The target is a helix-turn-helix protein from Alicyclobacillus.

Target sequence: MNSVVERIEKLRASRGVMKRQISLVCGKDASWYSKILSGERRLNIDDLEKISEYFGVHPCYFFSSIVDE

Starting antibody Fv, numbered sequentially along each chain: VH: QVQLQESGPGLVAPSQSLSITCTVSGFPLRYFTMNWVRQPPGKGLEWLGMIPAWRKIYYNSALKSRLSISKDNSKSQVFLKMNSLHTDDTARYYCARVIVALLDYWGQGTTVTVSS VL: DIVLTQSPASLSASVGETVTITCRASGNVNDDLAWYQQKQGKSPQLLVYYVSRRADGVPSRFSGSGSGTQYSLKINSLQPDDFGSYYCQHSDGRYVTFGGGTKLEIK

A model of the two together, with the target as the first chain:
């Protein structure tokens, strides 16, 4: 799991958002985010943008550990 | 610590514009999405709009033609402008930070009274 | 557009009672449903998020529940400090909507 995906997962879990909600936000089927976590699929830039918009953070947030909140 | 503080004009005449500044500290504004919410006296909360860290600003559709939100990341300030004021625009105006669809920190708000 | 309908609009109760406030959504909100408390003269504060998760420092006598389009906030053993207004809220990450609010008065 790359560090960007790890930071997305940390924020998702800390707020109790369901994994399928991340998939829905990206316009994917319910299992898609689980496949991102397992490494079966790669996270692309368009998906990162949609996730970032939903989370209310700049995409750069996931490339560094500058803020835990 | 995270702090948000609104500063506005207090009293404004009908048909004129209001401008409110939200000054933030304790987090880097450039990475976060900010919201504006208002509350008329004795009434509920009404969302006005949000300015995300990047890309498109979203507005309450009923007010969109009169609203403008902007920011200055270097000054850690977010701005709300509303044109063509009515007395119904009298309210306490808040800025708030968003994280994962939640407004986790709110300013104290500033009261704007629209009156002749 | 999602519309949130809260009930009741106002409520009086005694210290020690249990009260329940409801929030009905006009469509599926995918459990992106939060509750805010606003004490008189103060800014709103996040109370409960993602249906049932309490914000830091919120006593366990506050509990949220629901799914689909029907959600509730329950306050057990009502305390004087619980006086104020309560709002449910939904967001899809782009747009935000609030319920109409419930004013809780303690006898």

All structures and binding effects described here come from computer models and have not been tested experimentally.

The first candidate is VL p.Asp32Asn, in CDR-L1, where the aspartate hydrogen bonds to target Gln21 and Tyr54. The mutation is predicted to be neutral, and the starting design remains the current lead. Asparagine loses the bond to Gln21 but still bonds to and rests against Tyr54, so a negative charge seems unnecessary here.

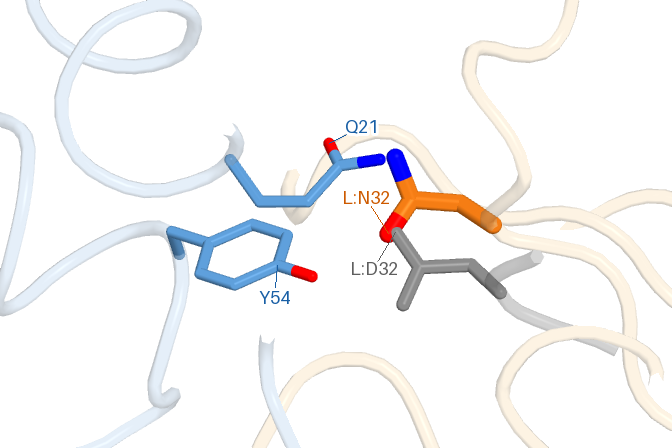
VL p.Asp32Asn with target Gln21 and Tyr54, showing the old side chain in gray, the new one in orange and target residues in blue. Here and below, any dashes link polar atoms that lie close in one sampled model; only those that persist from model to model count as bonds in the text.

VH p.Ile57Thr replaces a CDR-H2 residue that makes no consistent contact with the target. The candidate ranks level with the current lead and is set aside. Threonine does not engage the target either, which probably explains the indifference.

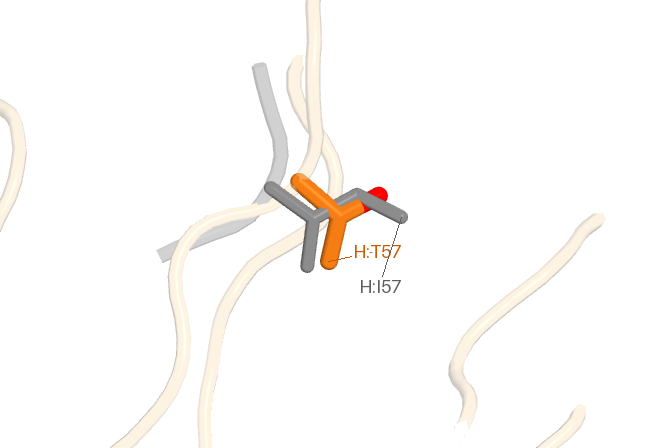
VH p.Ile57Thr, with no target residue near enough to draw.

VH p.Asp104His alters a CDR-H3 residue that also lacks a lasting contact. Predicted binding is essentially unchanged, so the aspartate stays. Histidine finds no partner, while VH Ala101 gains packing and a backbone hydrogen bond with target Tyr54, and VL Tyr49 leaves target Arg15. These shifts may cancel.

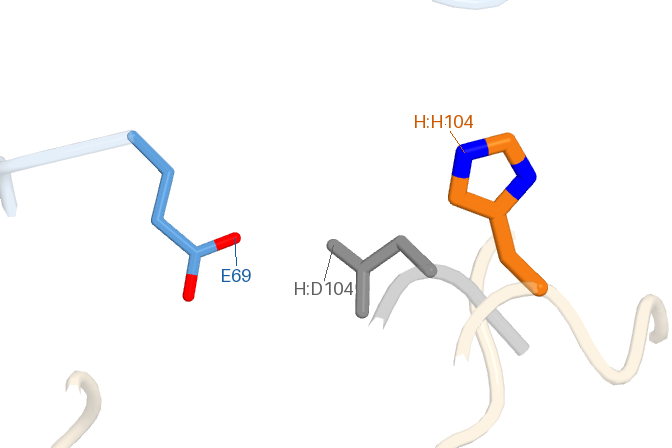
VH p.Asp104His with target Glu69.

The next candidate combines VH p.Pro28Ser/p.Arg30Ser/p.Arg55Gly with VL p.Asn30His. In VH, Pro28 has no regular partner, Arg30 grazes target His58, and Arg55 forms a salt bridge with target Glu49. VL Asn30 brushes target Gln21 and Leu24. The set is predicted to be neutral and is not kept. The new histidine lies against Leu24 and the serines add nothing, while the salt bridge disappears and VL Tyr50 loses its packing with target Met18. A gain could be hiding behind these losses.

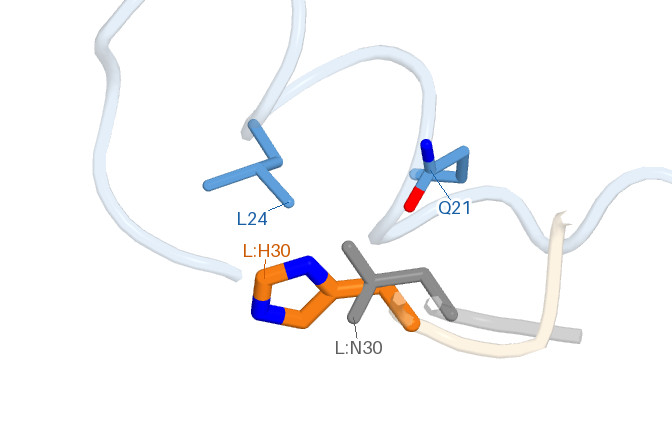
VL p.Asn30His with target Gln21 and Leu24.

VH p.Tyr31Asp/p.Arg55Gly/p.Tyr58Lys comes with VL p.Asp31Asn. VH Tyr31 lies against target His58, Cys60 and Ile66, and its backbone hydrogen bonds to that of His58. VH Arg55 pairs with target Glu49, VH Tyr58 bonds to target Glu53, and VL Asp31 has no steady partner. This candidate ranks no better or worse, leaving the current lead in place.

VH Asp31 keeps only the backbone bond, the salt bridge goes, and the lysine and asparagine merely skim target Glu53 and Arg20, respectively. VH Ala53 picks up target Val57. Losing so much at no apparent cost suggests that the replaced side chains are not central to the interface.

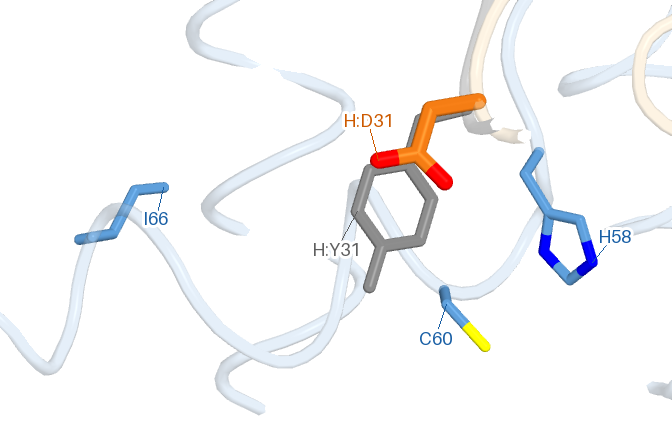
VH p.Tyr31Asp with target His58, Cys60 and Ile66.

VH p.Arg30Ser and VL p.Asn30His now appear on their own, replacing light touches on target His58 and on target Gln21 and Leu24, respectively. The pair is predicted to be beneficial and becomes the current lead. Serine remains marginal and VH Tyr31 loses target Cys60, but histidine again settles against Leu24. Its flat ring plausibly covers leucine better than a small amide does, although neither mutation is tested alone. The earlier neutral set suggests that VH p.Pro28Ser, VH p.Arg55Gly or both offset this gain.

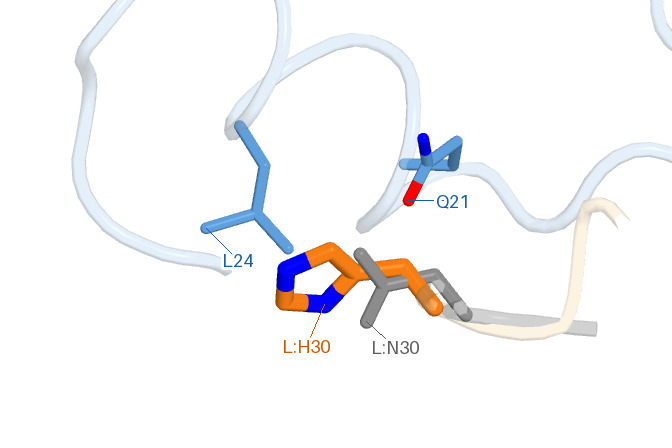
VL p.Asn30His beside target Gln21 and Leu24.

VH p.Ala53Gln/p.Val100Phe is joined by VL p.Tyr49Glu/p.Arg53Tyr. VH Ala53 touches target His58. VH Val100, in CDR-H3, nestles among target Leu11, Arg15 and Phe55, with a backbone hydrogen bond to Phe55. VL Tyr49 and Arg53 both meet target Arg15, and the latter also meets Gly16. The combination is predicted to destabilize the complex strongly and is dropped.

The new contacts look attractive: phenylalanine also reaches target Arg12, Val17 and Tyr54, glutamate forms a salt bridge with Arg15, and glutamine and tyrosine retain the old partners. VL Tyr50, however, loses its bond to the backbone of target Met18. Crowding by the phenylalanine is one possible cause, but the blame cannot be assigned to a single mutation.

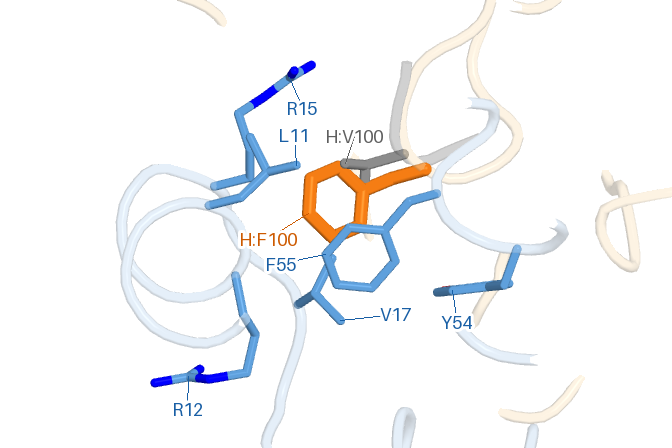
VH p.Val100Phe with target Leu11, Arg12, Arg15, Val17, Tyr54 and Phe55.

VH p.Val100Leu changes only that valine amid target Leu11, Arg15 and Phe55. The candidate is predicted to bind more weakly, so valine stays. Leucine preserves the backbone bond and the packing, and extends to target Val17 and Tyr54. As with phenylalanine, touching more does not help. The site likely suits a compact, beta-branched residue that fits while its backbone pairs with the target.

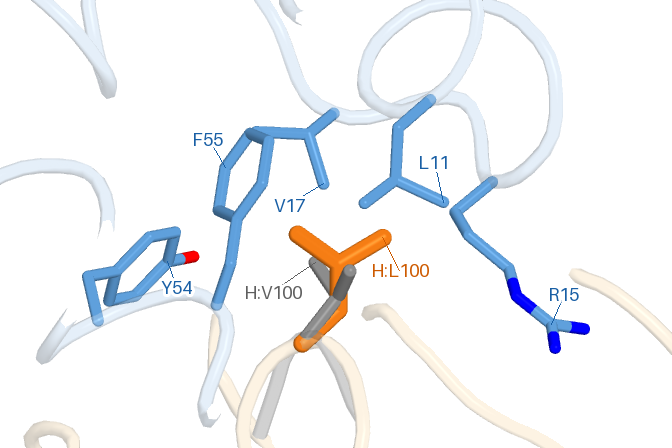
VH p.Val100Leu with target Leu11, Arg15, Val17, Tyr54 and Phe55.

VH p.Pro52Gln replaces a CDR-H2 proline with no sustained target contact. It is predicted to stabilize the complex and joins the current lead. Glutamine lies along target Glu53 and hydrogen bonds to it, while VH Tyr58 gives up its own bond to that residue. The benefit probably comes from putting an idle position to work, since the amide can donate a hydrogen bond and proline cannot.

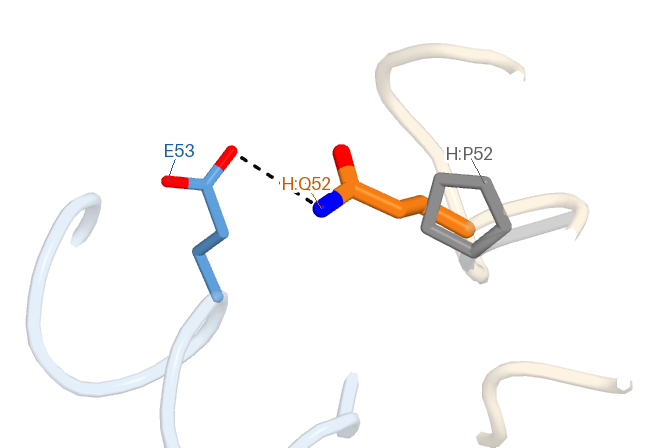
VH p.Pro52Gln with target Glu53.

VH p.Asp104Ala is combined with VL p.Tyr49Phe/p.Gly93Tyr/p.Arg94Phe. VH Asp104 now grazes target Arg15, and VL Tyr49 rests against it. In CDR-L3, Gly93 skims target Glu53 and Tyr54, and Arg94 forms a salt bridge with Glu53. The candidate ranks far worse and is discarded. The model cannot place the antibody reliably, so no new contacts can be read. Removing the salt bridge and putting a ring where glycine sat are both plausible causes.

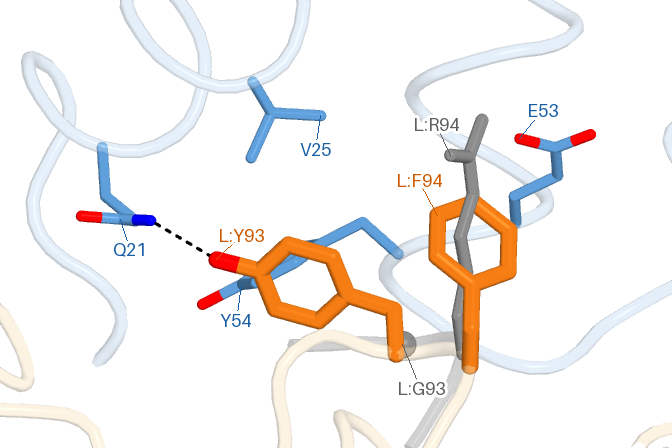
VL p.Gly93Tyr/p.Arg94Phe with target Gln21, Val25, Glu53 and Tyr54.

VL p.Gly93Arg changes just the glycine beside target Glu53 and Tyr54. It is predicted to be strongly deleterious and is not retained. Arginine leans on Tyr54 without forming a salt bridge to Glu53. VH Trp54 gains target Val57, but VH Val100 loses target Leu11, VL His30 loses Leu24, and VL Asp32 loses its bond to Gln21. Such scattered losses suggest that a large side chain here nudges the whole antibody out of position.

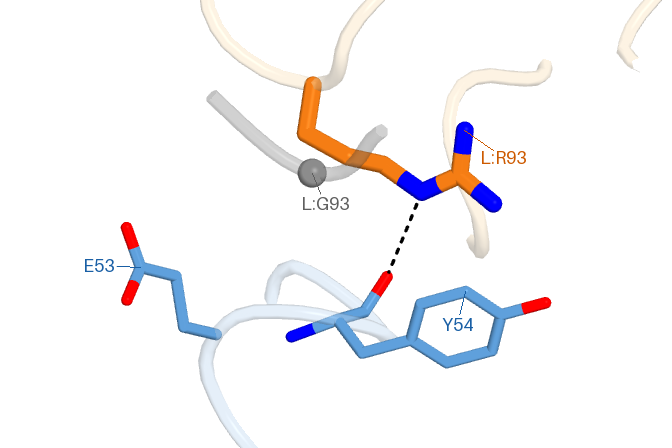
VL p.Gly93Arg with target Glu53 and Tyr54.

VH p.Tyr31Phe removes the hydroxyl from a CDR-H1 ring that now contacts target Tyr61 and Ile66, while its backbone bonds to His58. The predicted effect is neutral, and tyrosine remains. Phenylalanine keeps the backbone bond and Tyr61, trading Ile66 for Ser64. Elsewhere, VH Tyr58 regains target Glu53 and VH Ile99 loses target Val57. Together with the earlier aspartate, this suggests that the backbone matters more than the side chain here.

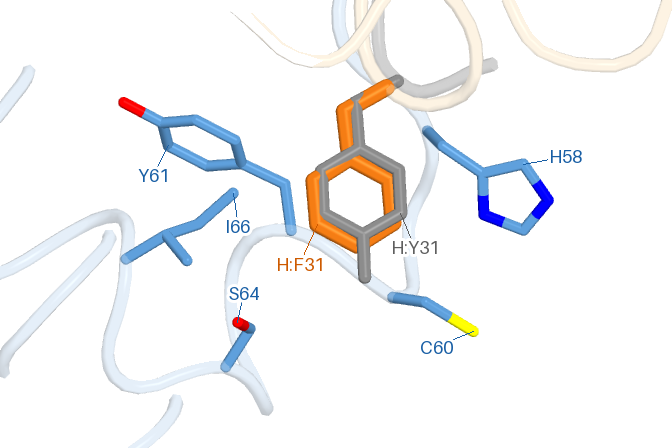
VH p.Tyr31Phe with target His58, Cys60, Tyr61, Ser64 and Ile66.

VL p.Gly93Pro revisits the glycine at the edge of target Glu53 and Tyr54. The candidate ranks alongside the current lead and does not replace it. Proline fits against both residues, VL Arg94 loses its packing with Glu53, and VH Trp54 gains target Val57. The position apparently has room for a compact ring, though not for arginine's long chain.

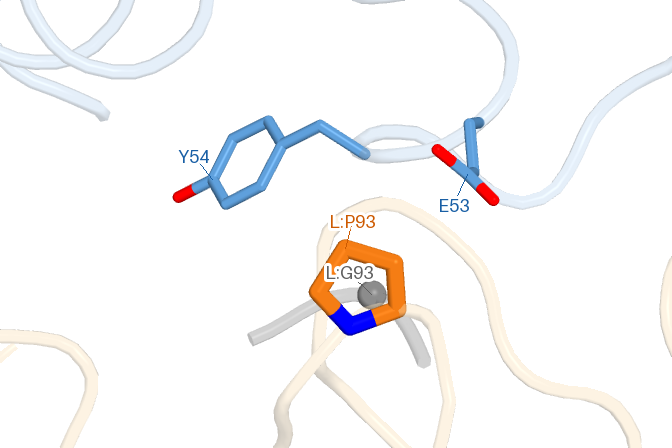
VL p.Gly93Pro with target Glu53 and Tyr54.

VL p.Tyr50Val replaces a CDR-L2 tyrosine that spans target Gly16, Val17 and Met18 and hydrogen bonds to the Met18 backbone. This candidate is predicted to bind more tightly and becomes the current lead. Valine touches only Gly16, and VH Tyr58 recovers its bond to target Glu53. The contacts do not readily explain the gain, though a smaller residue may let the antibody sit more comfortably against this loop.

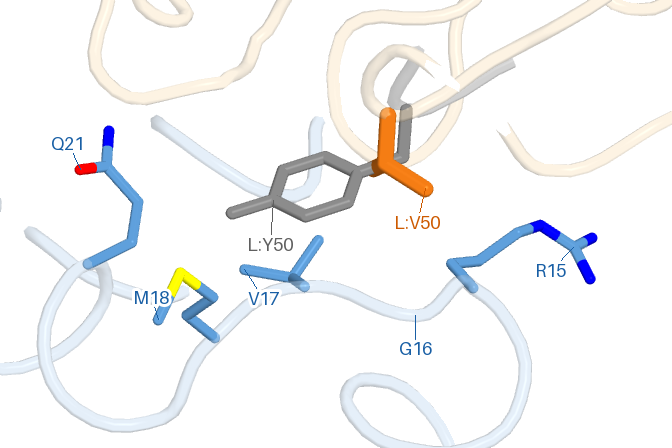
VL p.Tyr50Val with target Arg15, Gly16, Val17, Met18 and Gln21.

VH p.Trp54Thr/p.Ala101Val/p.Leu102Glu arrives with VL p.Asp32Asn. VH Trp54 spreads across target Ser52, Glu53, Val57, His58 and Pro59. VH Ala101 and Leu102 only brush target Tyr54 and Arg15, respectively, and VL Asp32 bonds to target Gln21 and Tyr54. The set ranks better, and all its mutations enter the current lead.

Threonine touches only His58, valine presses against Tyr54, glutamate forms a salt bridge with Arg15, and asparagine keeps the Tyr54 bond. VH Ile99 gains Arg15, and VH Val100 trades target Leu11 for Tyr54. Closer engagement of Arg15 and Tyr54 by CDR-H3 is a plausible source of the gain, but only the asparagine has been tried alone, when it was neutral.

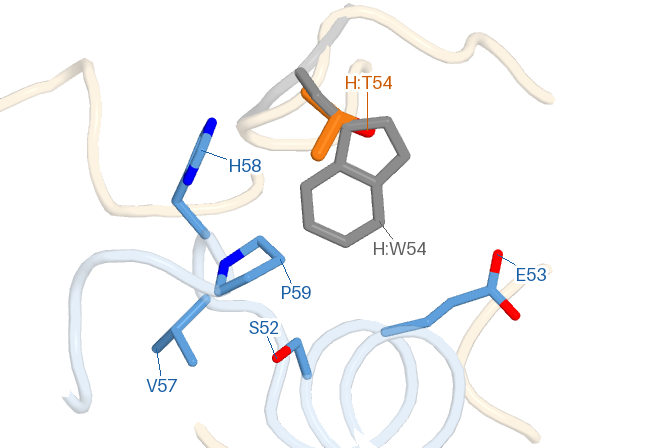
VH p.Trp54Thr with target Ser52, Glu53, Val57, His58 and Pro59.

VH p.Ala53Tyr/p.Val101Ile enlarges the alanine against target His58 and the valine against target Tyr54. The pair is predicted to be severely deleterious, so the current lead stands. Tyrosine stretches over target Ser52, Glu53 and Gly56 through Pro59, and bonds to the Glu53 backbone. Isoleucine hardly reaches Tyr54, and VH Tyr31 shifts from target Ile66 to His58 and Cys60. The ring may be wedging the partners apart, although the isoleucine could also be responsible.

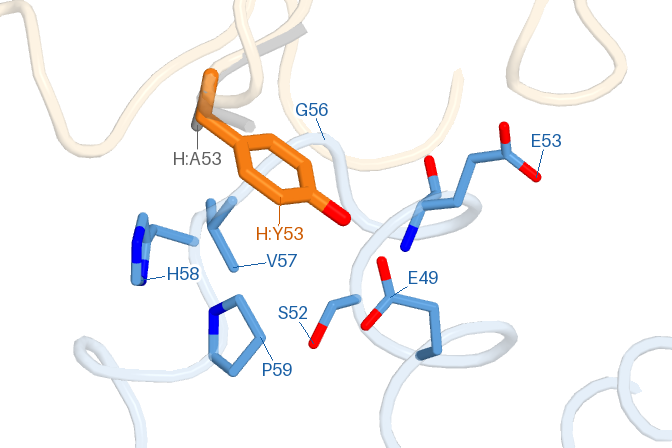
VH p.Ala53Tyr with target Glu49, Ser52, Glu53, Gly56, Val57, His58 and Pro59.

The best design overall carries VH p.Arg30Ser/p.Pro52Gln/p.Trp54Thr/p.Ala101Val/p.Leu102Glu and VL p.Asn30His/p.Asp32Asn/p.Tyr50Val. It ranks far better than the starting antibody, and its interface is modeled with confidence.

Its sequence: VH: QVQLQESGPGLVAPSQSLSITCTVSGFPLSYFTMNWVRQPPGKGLEWLGMIQATRKIYYNSALKSRLSISKDNSKSQVFLKMNSLHTDDTARYYCARVIVVELDYWGQGTTVTVSS VL: DIVLTQSPASLSASVGETVTITCRASGNVHDNLAWYQQKQGKSPQLLVYVVSRRADGVPSRFSGSGSGTQYSLKINSLQPDDFGSYYCQHSDGRYVTFGGGTKLEIK

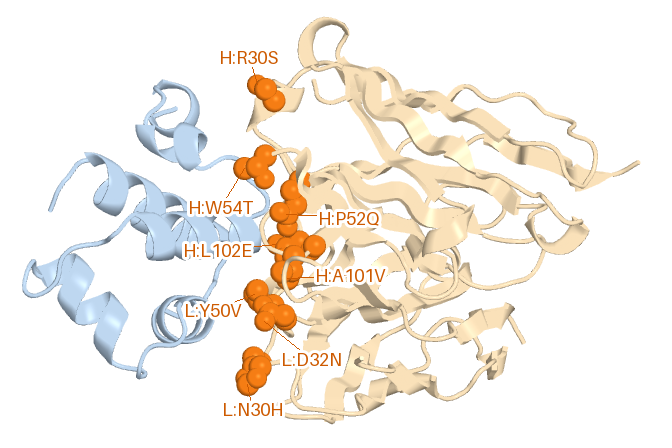
The final complex, with the target in pale blue, the antibody in pale orange and side chains that differ from the start as orange spheres.

For this target, the predictions favor a binder that pairs with the backbone of target Phe55, Gly56 and His58, as VH Val100, Thr33 and Tyr31 do. Around that anchor, they favor valine at VH 100, and the best design places another valine at VH 101 against target Tyr54. It meets target Arg15 with glutamate at VH 102, and target Glu53 with glutamine at VH 52 and arginine at VL 94. Histidine at VL 30 covers target Leu24, asparagine or aspartate at VL 32 bonds to target Tyr54, and valine is preferred to tyrosine at VL 50, beside target Gly16.

The main thing to avoid is excess bulk. The predictions disfavor leucine at VH 100 and arginine at VL 93, and larger residues at VH 53 are suspect, though seen only in combinations. Compact side chains and well-placed polar partners fare better in these models than large residues that simply touch more of the target.